Substitutions in a minibinder against a Leptospira acetyltransferase

The starting design is a helical minibinder of 92 residues, modelled against an acetyltransferase (GNAT) domain protein from Leptospira. All structures and outcomes described here are computational predictions, and none has been checked by experiment.

Target sequence: MHLSVRRATEDDCKLVFDWANEPEVRKASFNTEKIEWSDHSNWYFQKLKNPNSLILILEVDGFPAGQIRFDRDIEQNYFLISFLLDAKFRGMSLGTTLISKGVEYLSSAQKGSIVCVGFVKKENVASQRAFQKNEFLLESESNDNLKFVKTIE

Starting design: MTEEFIKALEKIAKAAQKMSEEELEEFLEDLFGVFPYLREALRKYFERKGPKSHEEKIKAFIEFLARFAASGYLSLVDLKAILSIAKRVLSR

Binder helices 3 and 4 and the loop that follows lie against the target surface running from E33 to K47. Here binder Y37 and Y73 both touch target W43, while binder F68 rests on target I35 and D39. Helix 5 sets binder V77 against target D71, R72, D73 and L80, and pairs binder D78 with target K47. The binder's N-terminal end meets target F119, S142, N143 and N145.

Each trial makes one substitution in the parent, meaning the best design so far, and is compared with that parent.

Trial 1. R to A at position 67, in helix 4, leaves predicted affinity about the same. The arginine forms a salt bridge with target E33, whereas alanine only grazes target N31. Contacts appear elsewhere, including binder A70 against target F30. The salt bridge seems dispensable, although these gains may mask its loss. The parent is kept.

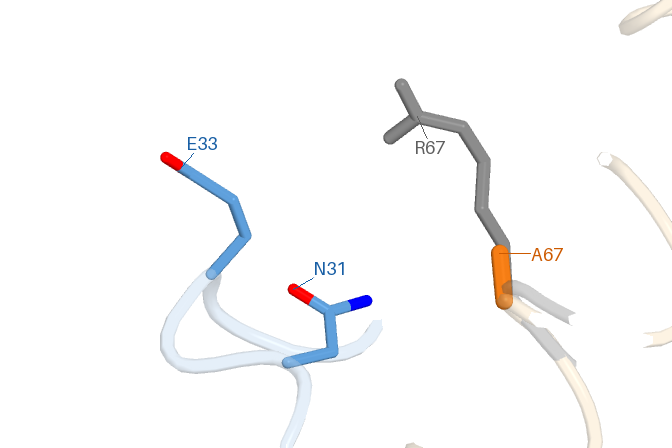
R to A at position 67, with the old side chain in gray, the new one in orange and target N31 and E33 in blue. Dashes in these pictures mark polar contacts in a single prediction; the description keeps to bonds found in a majority of the models.

Trial 2. With D to L at position 78, in helix 5, predicted affinity is far lower. Aspartate pairs with the positive charge of target K47, which leucine cannot do, and the variant has no reliable placement on the target. This site probably needs a charge partner for the lysine, and D78 stays.

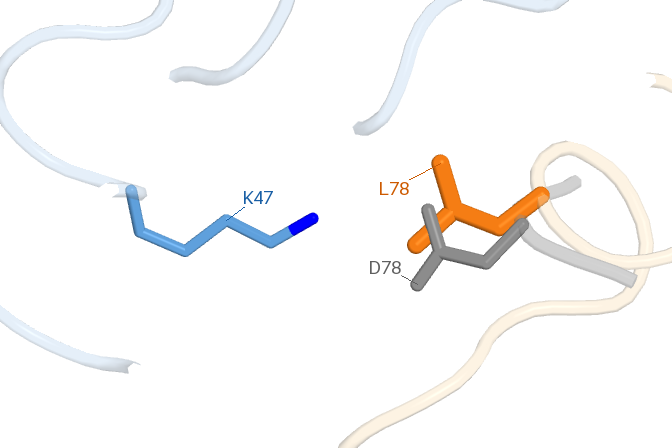
D to L at position 78, beside target K47.

Trial 3. Y to R at position 73, in the loop between helices 4 and 5, underperforms in silico by a wide margin. Tyrosine lies against target I35, H40 and W43 and hydrogen bonds to H40. Arginine still reaches I35 and W43, with a backbone hydrogen bond to the latter, but loses H40 altogether. A flexible, charged chain appears to be a poor replacement for a flat ring among these largely nonpolar and aromatic neighbours. The substitution is dropped.

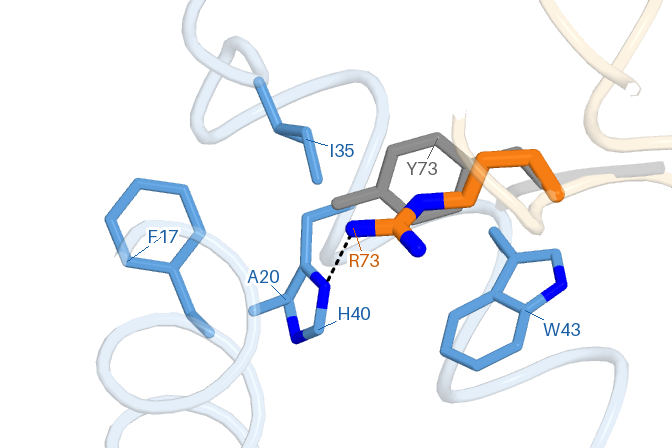
Y to R at position 73, among target F17, A20, I35, H40 and W43.

Trial 4. A to R at position 41, in helix 3, gives much lower predicted affinity. Alanine hardly reaches target D39, while arginine presses against it and forms a salt bridge. Binder K44, however, loses its own bridge to D39. The arginine may simply displace an existing partner, though that exchange does not fully explain so large a loss. A41 is retained.

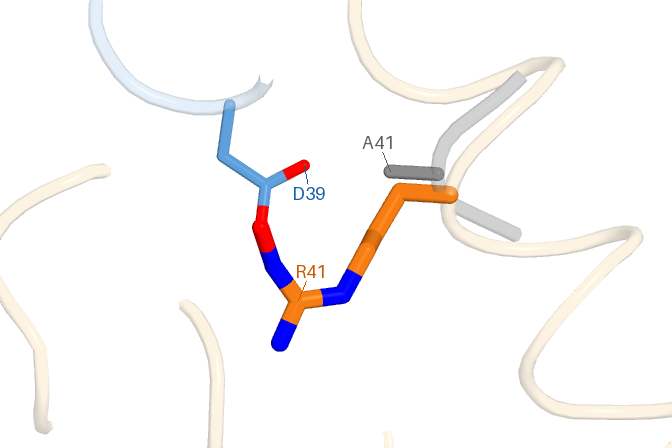
A to R at position 41, beside target D39.

Trial 5. The variant with V to A at position 77, in helix 5, strongly underperforms the parent in silico. Valine contacts target D71, R72, D73 and L80, and alanine keeps only D73. New packing by binder A70 and S75 does not compensate. The branched side chain probably fills space against the target's strands that a methyl group leaves empty, and valine stays.

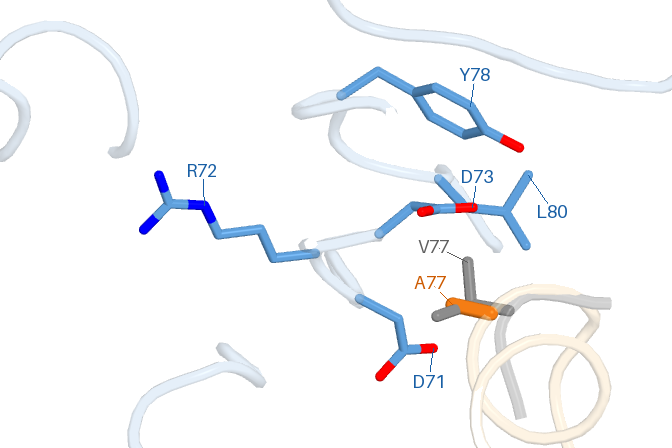
V to A at position 77, with target D71, R72, D73, Y78 and L80.

Trial 6. After E to D at position 4, in helix 1, predicted affinity is lower. Both side chains rest on target F119, but only glutamate hydrogen bonds to target S142 and N145. Because the charge is unchanged, the likely cause is the shorter reach of aspartate. The parent stands.

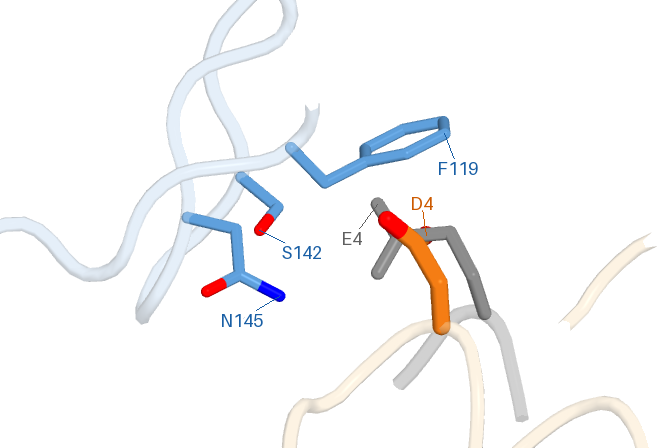
E to D at position 4, with target F119, S142 and N145.

Trial 7. Y to Q at position 37, in helix 3, lowers predicted affinity sharply. Glutamine touches the same target residues as tyrosine, namely N42, W43 and Q46, and binder S71 even gains a hydrogen bond to target R26. The contacts alone do not explain the result. A broad, rigid ring may cover this helical surface better than a flexible amide. Tyrosine is kept.

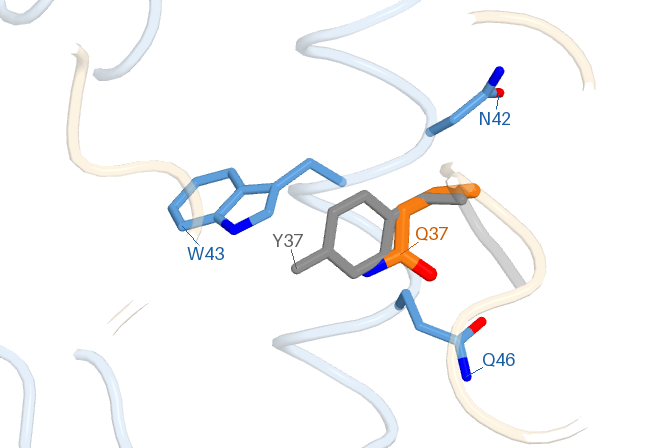
Y to Q at position 37, against target N42, W43 and Q46.

Trial 8. F to K at position 68, in helix 4, underperforms in silico. Phenylalanine lies against target I35 and D39, and lysine trades this packing for a salt bridge with D39. Covering the nonpolar isoleucine seems to be worth more than the added charge pair, and the lysine is not carried forward.

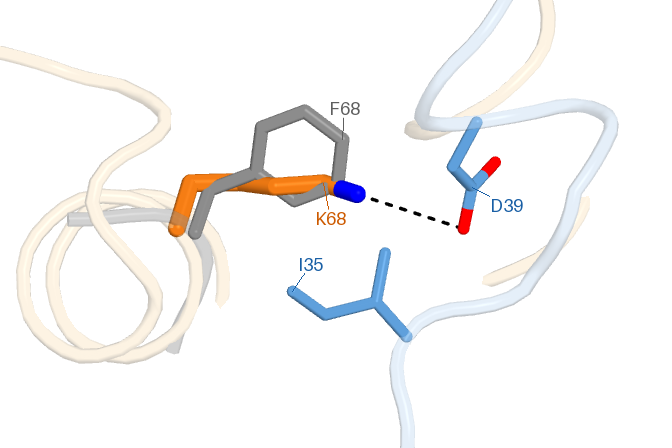
F to K at position 68, with target I35 and D39.

Trial 9. For Y to T at position 73, predicted affinity is far lower than the parent's. The model finds no dependable arrangement of the complex. Threonine has a hydroxyl group, but is presumably too short to span target I35, H40 and W43 from the binder loop as tyrosine does. The parent is unchanged.

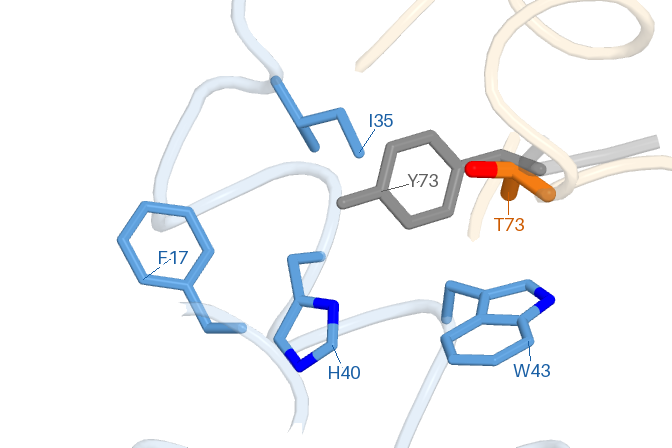
Y to T at position 73, with target F17, I35, H40 and W43.

Trial 10. With S to R at position 84, in helix 5, predicted affinity is higher. Serine hydrogen bonds to target E75, whereas arginine lies along that residue and forms a salt bridge with it. A long, positive side chain plausibly suits this acidic edge of the site, which also includes target D73. The variant becomes the parent.

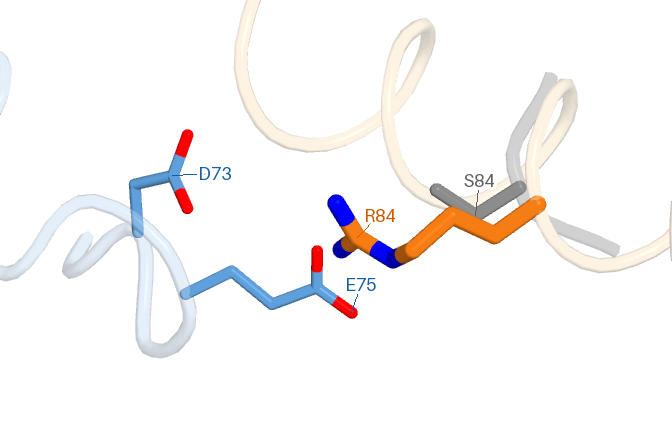
S to R at position 84, near target D73 and E75.

Trial 11. S to K at position 75, in the loop before helix 5, underperforms heavily in silico. Serine makes only glancing contact with target D71 and L80, and the lysine variant cannot be placed with confidence. Despite the nearby acidic residue, there may be too little room for a long side chain. S75 stays.

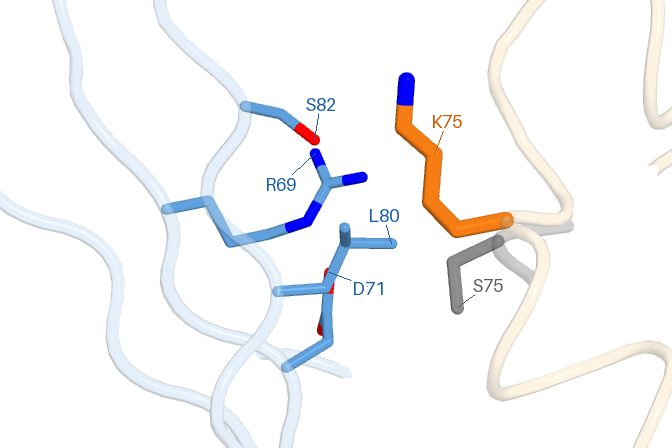
S to K at position 75, with target R69, D71, L80 and S82.

Trial 12. G to A at position 72, in the same loop, performs on a par with the parent in silico. Glycine brushes target W43 and R69, while the alanine makes a backbone hydrogen bond to R69. The loop apparently accepts a methyl group without benefiting from it, and the glycine is retained.

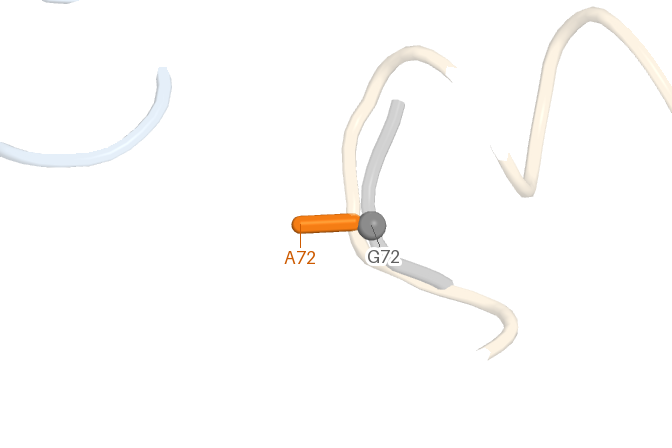
G to A at position 72, with no target residue close enough to be drawn.

Trial 13. Y to S at position 73 results in much lower predicted affinity. The parent's tyrosine is seated against target I35, H40 and W43, but serine yields no trustworthy model of the complex. Taken with the arginine and threonine variants, this suggests that neither length nor a hydroxyl alone can replace the tyrosine side chain. The substitution is discarded.

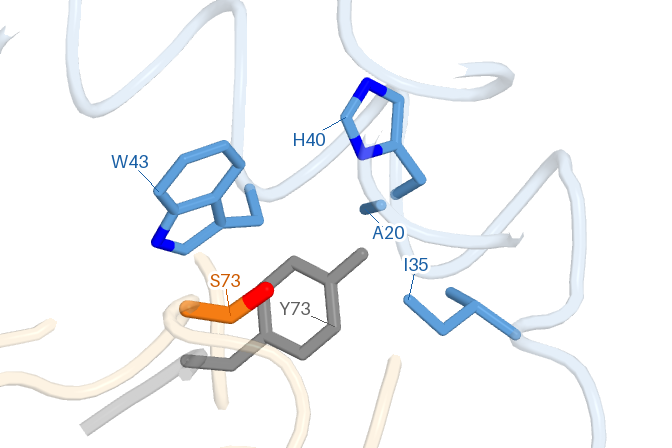
Y to S at position 73, with target A20, I35, H40 and W43.

Trial 14. R to I at position 67 outperforms the parent in silico. The salt bridge with target E33 gives way to packing against target T32, and binder E4 regains a hydrogen bond to target N145. Since alanine here made little difference in an earlier parent, the gain probably comes from what the larger, branched side chain adds, more than from removing the arginine. The new parent carries I67 and R84.

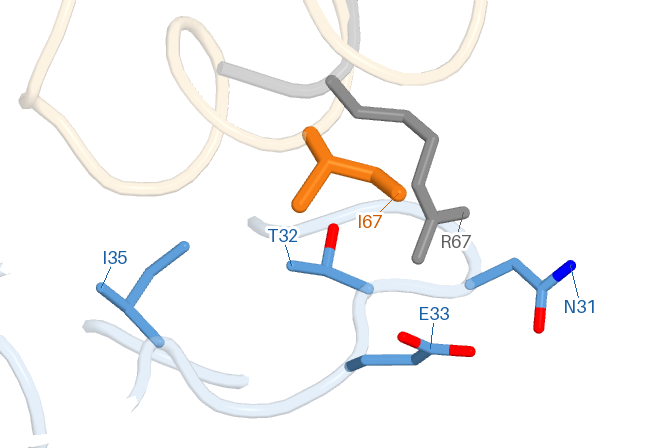
R to I at position 67, alongside target N31, T32, E33 and I35.

Trial 15. Y to Q at position 37, now made in the parent with I67 and R84, again gives far lower predicted affinity. Contact with target N42, W43 and Q46 persists and so does not account for the loss. The same result in two backgrounds supports the inference that the ring itself matters, and Y37 remains.

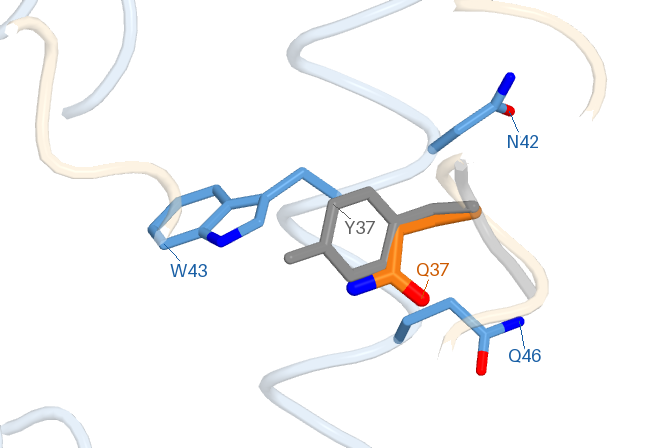
Y to Q at position 37, shown with target N42, W43 and Q46.

Trial 16. After K to R at position 44, in helix 3, predicted affinity is essentially unchanged. In this parent, lysine forms salt bridges with target E36 and D39 and a hydrogen bond to target S38. Arginine keeps only the D39 bridge, while binder M1 gains contact with target F30. Either positive residue appears adequate, and the parent keeps its lysine.

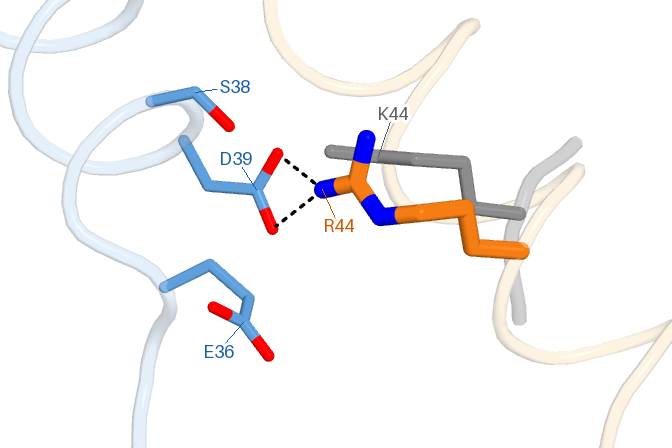
K to R at position 44, with target E36, S38 and D39.

Trial 17. F to W at position 68 gives higher predicted affinity. Tryptophan preserves the packing against target I35 and D39 and extends it to target W43, to which binder Y73 also gains a backbone hydrogen bond. The larger ring system likely covers more of this surface, consistent with the loss seen when lysine gives up the packing. The substitution is carried forward.

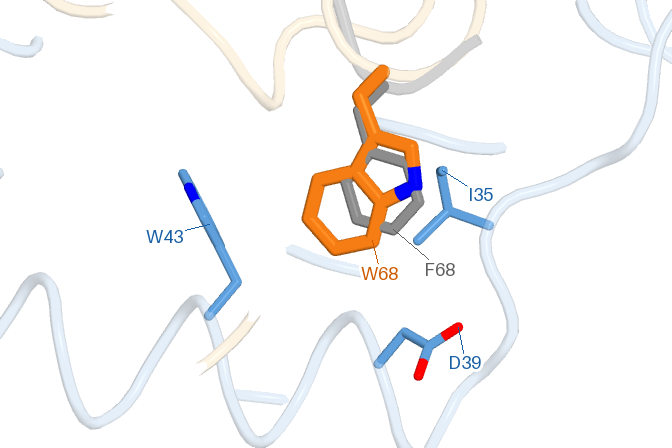
F to W at position 68, with target I35, D39 and W43.

The best design overall combines R to I at position 67, F to W at position 68 and S to R at position 84. It far outperforms the starting design in silico, and its interface is predicted with confidence.

Final design: MTEEFIKALEKIAKAAQKMSEEELEEFLEDLFGVFPYLREALRKYFERKGPKSHEEKIKAFIEFLAIWAASGYLSLVDLKAILRIAKRVLSR

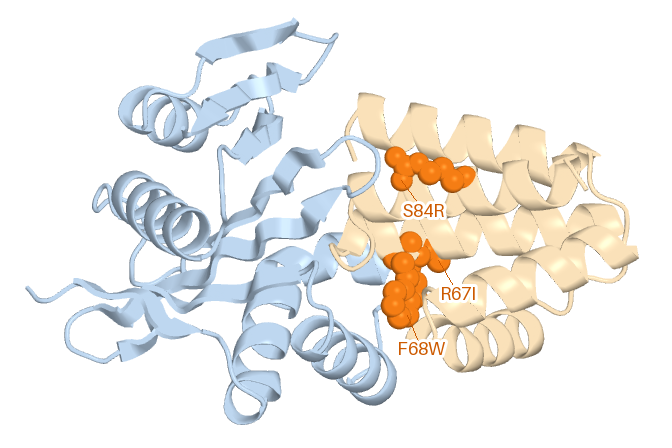
The final complex, with the target in pale blue, the binder in pale orange and the side chains that differ from the start as orange spheres.

Against this target, the predictions favor aromatic side chains gathered around target W43. These are tyrosine at binder position 73, which also hydrogen bonds to target H40, tyrosine at position 37, and tryptophan at position 68, which also covers target I35. Branched nonpolar residues suit the neighbouring surfaces, with binder V77 on the strands around target L80 and isoleucine at position 67 by the loop containing target T32.

Among polar residues, the predictions favor binder D78 opposite target K47 and the full reach of binder E4 toward target S142 and N145. They also favor arginine at position 84, which in the final model bridges to target D73 and rests on target E75. Position 44 accepts lysine or arginine. The changes to avoid are removing the aromatic rings, shortening the side chains at positions 4 and 77, making position 78 nonpolar, and placing long, positive residues at positions 41 and 75, even though acidic target residues lie nearby.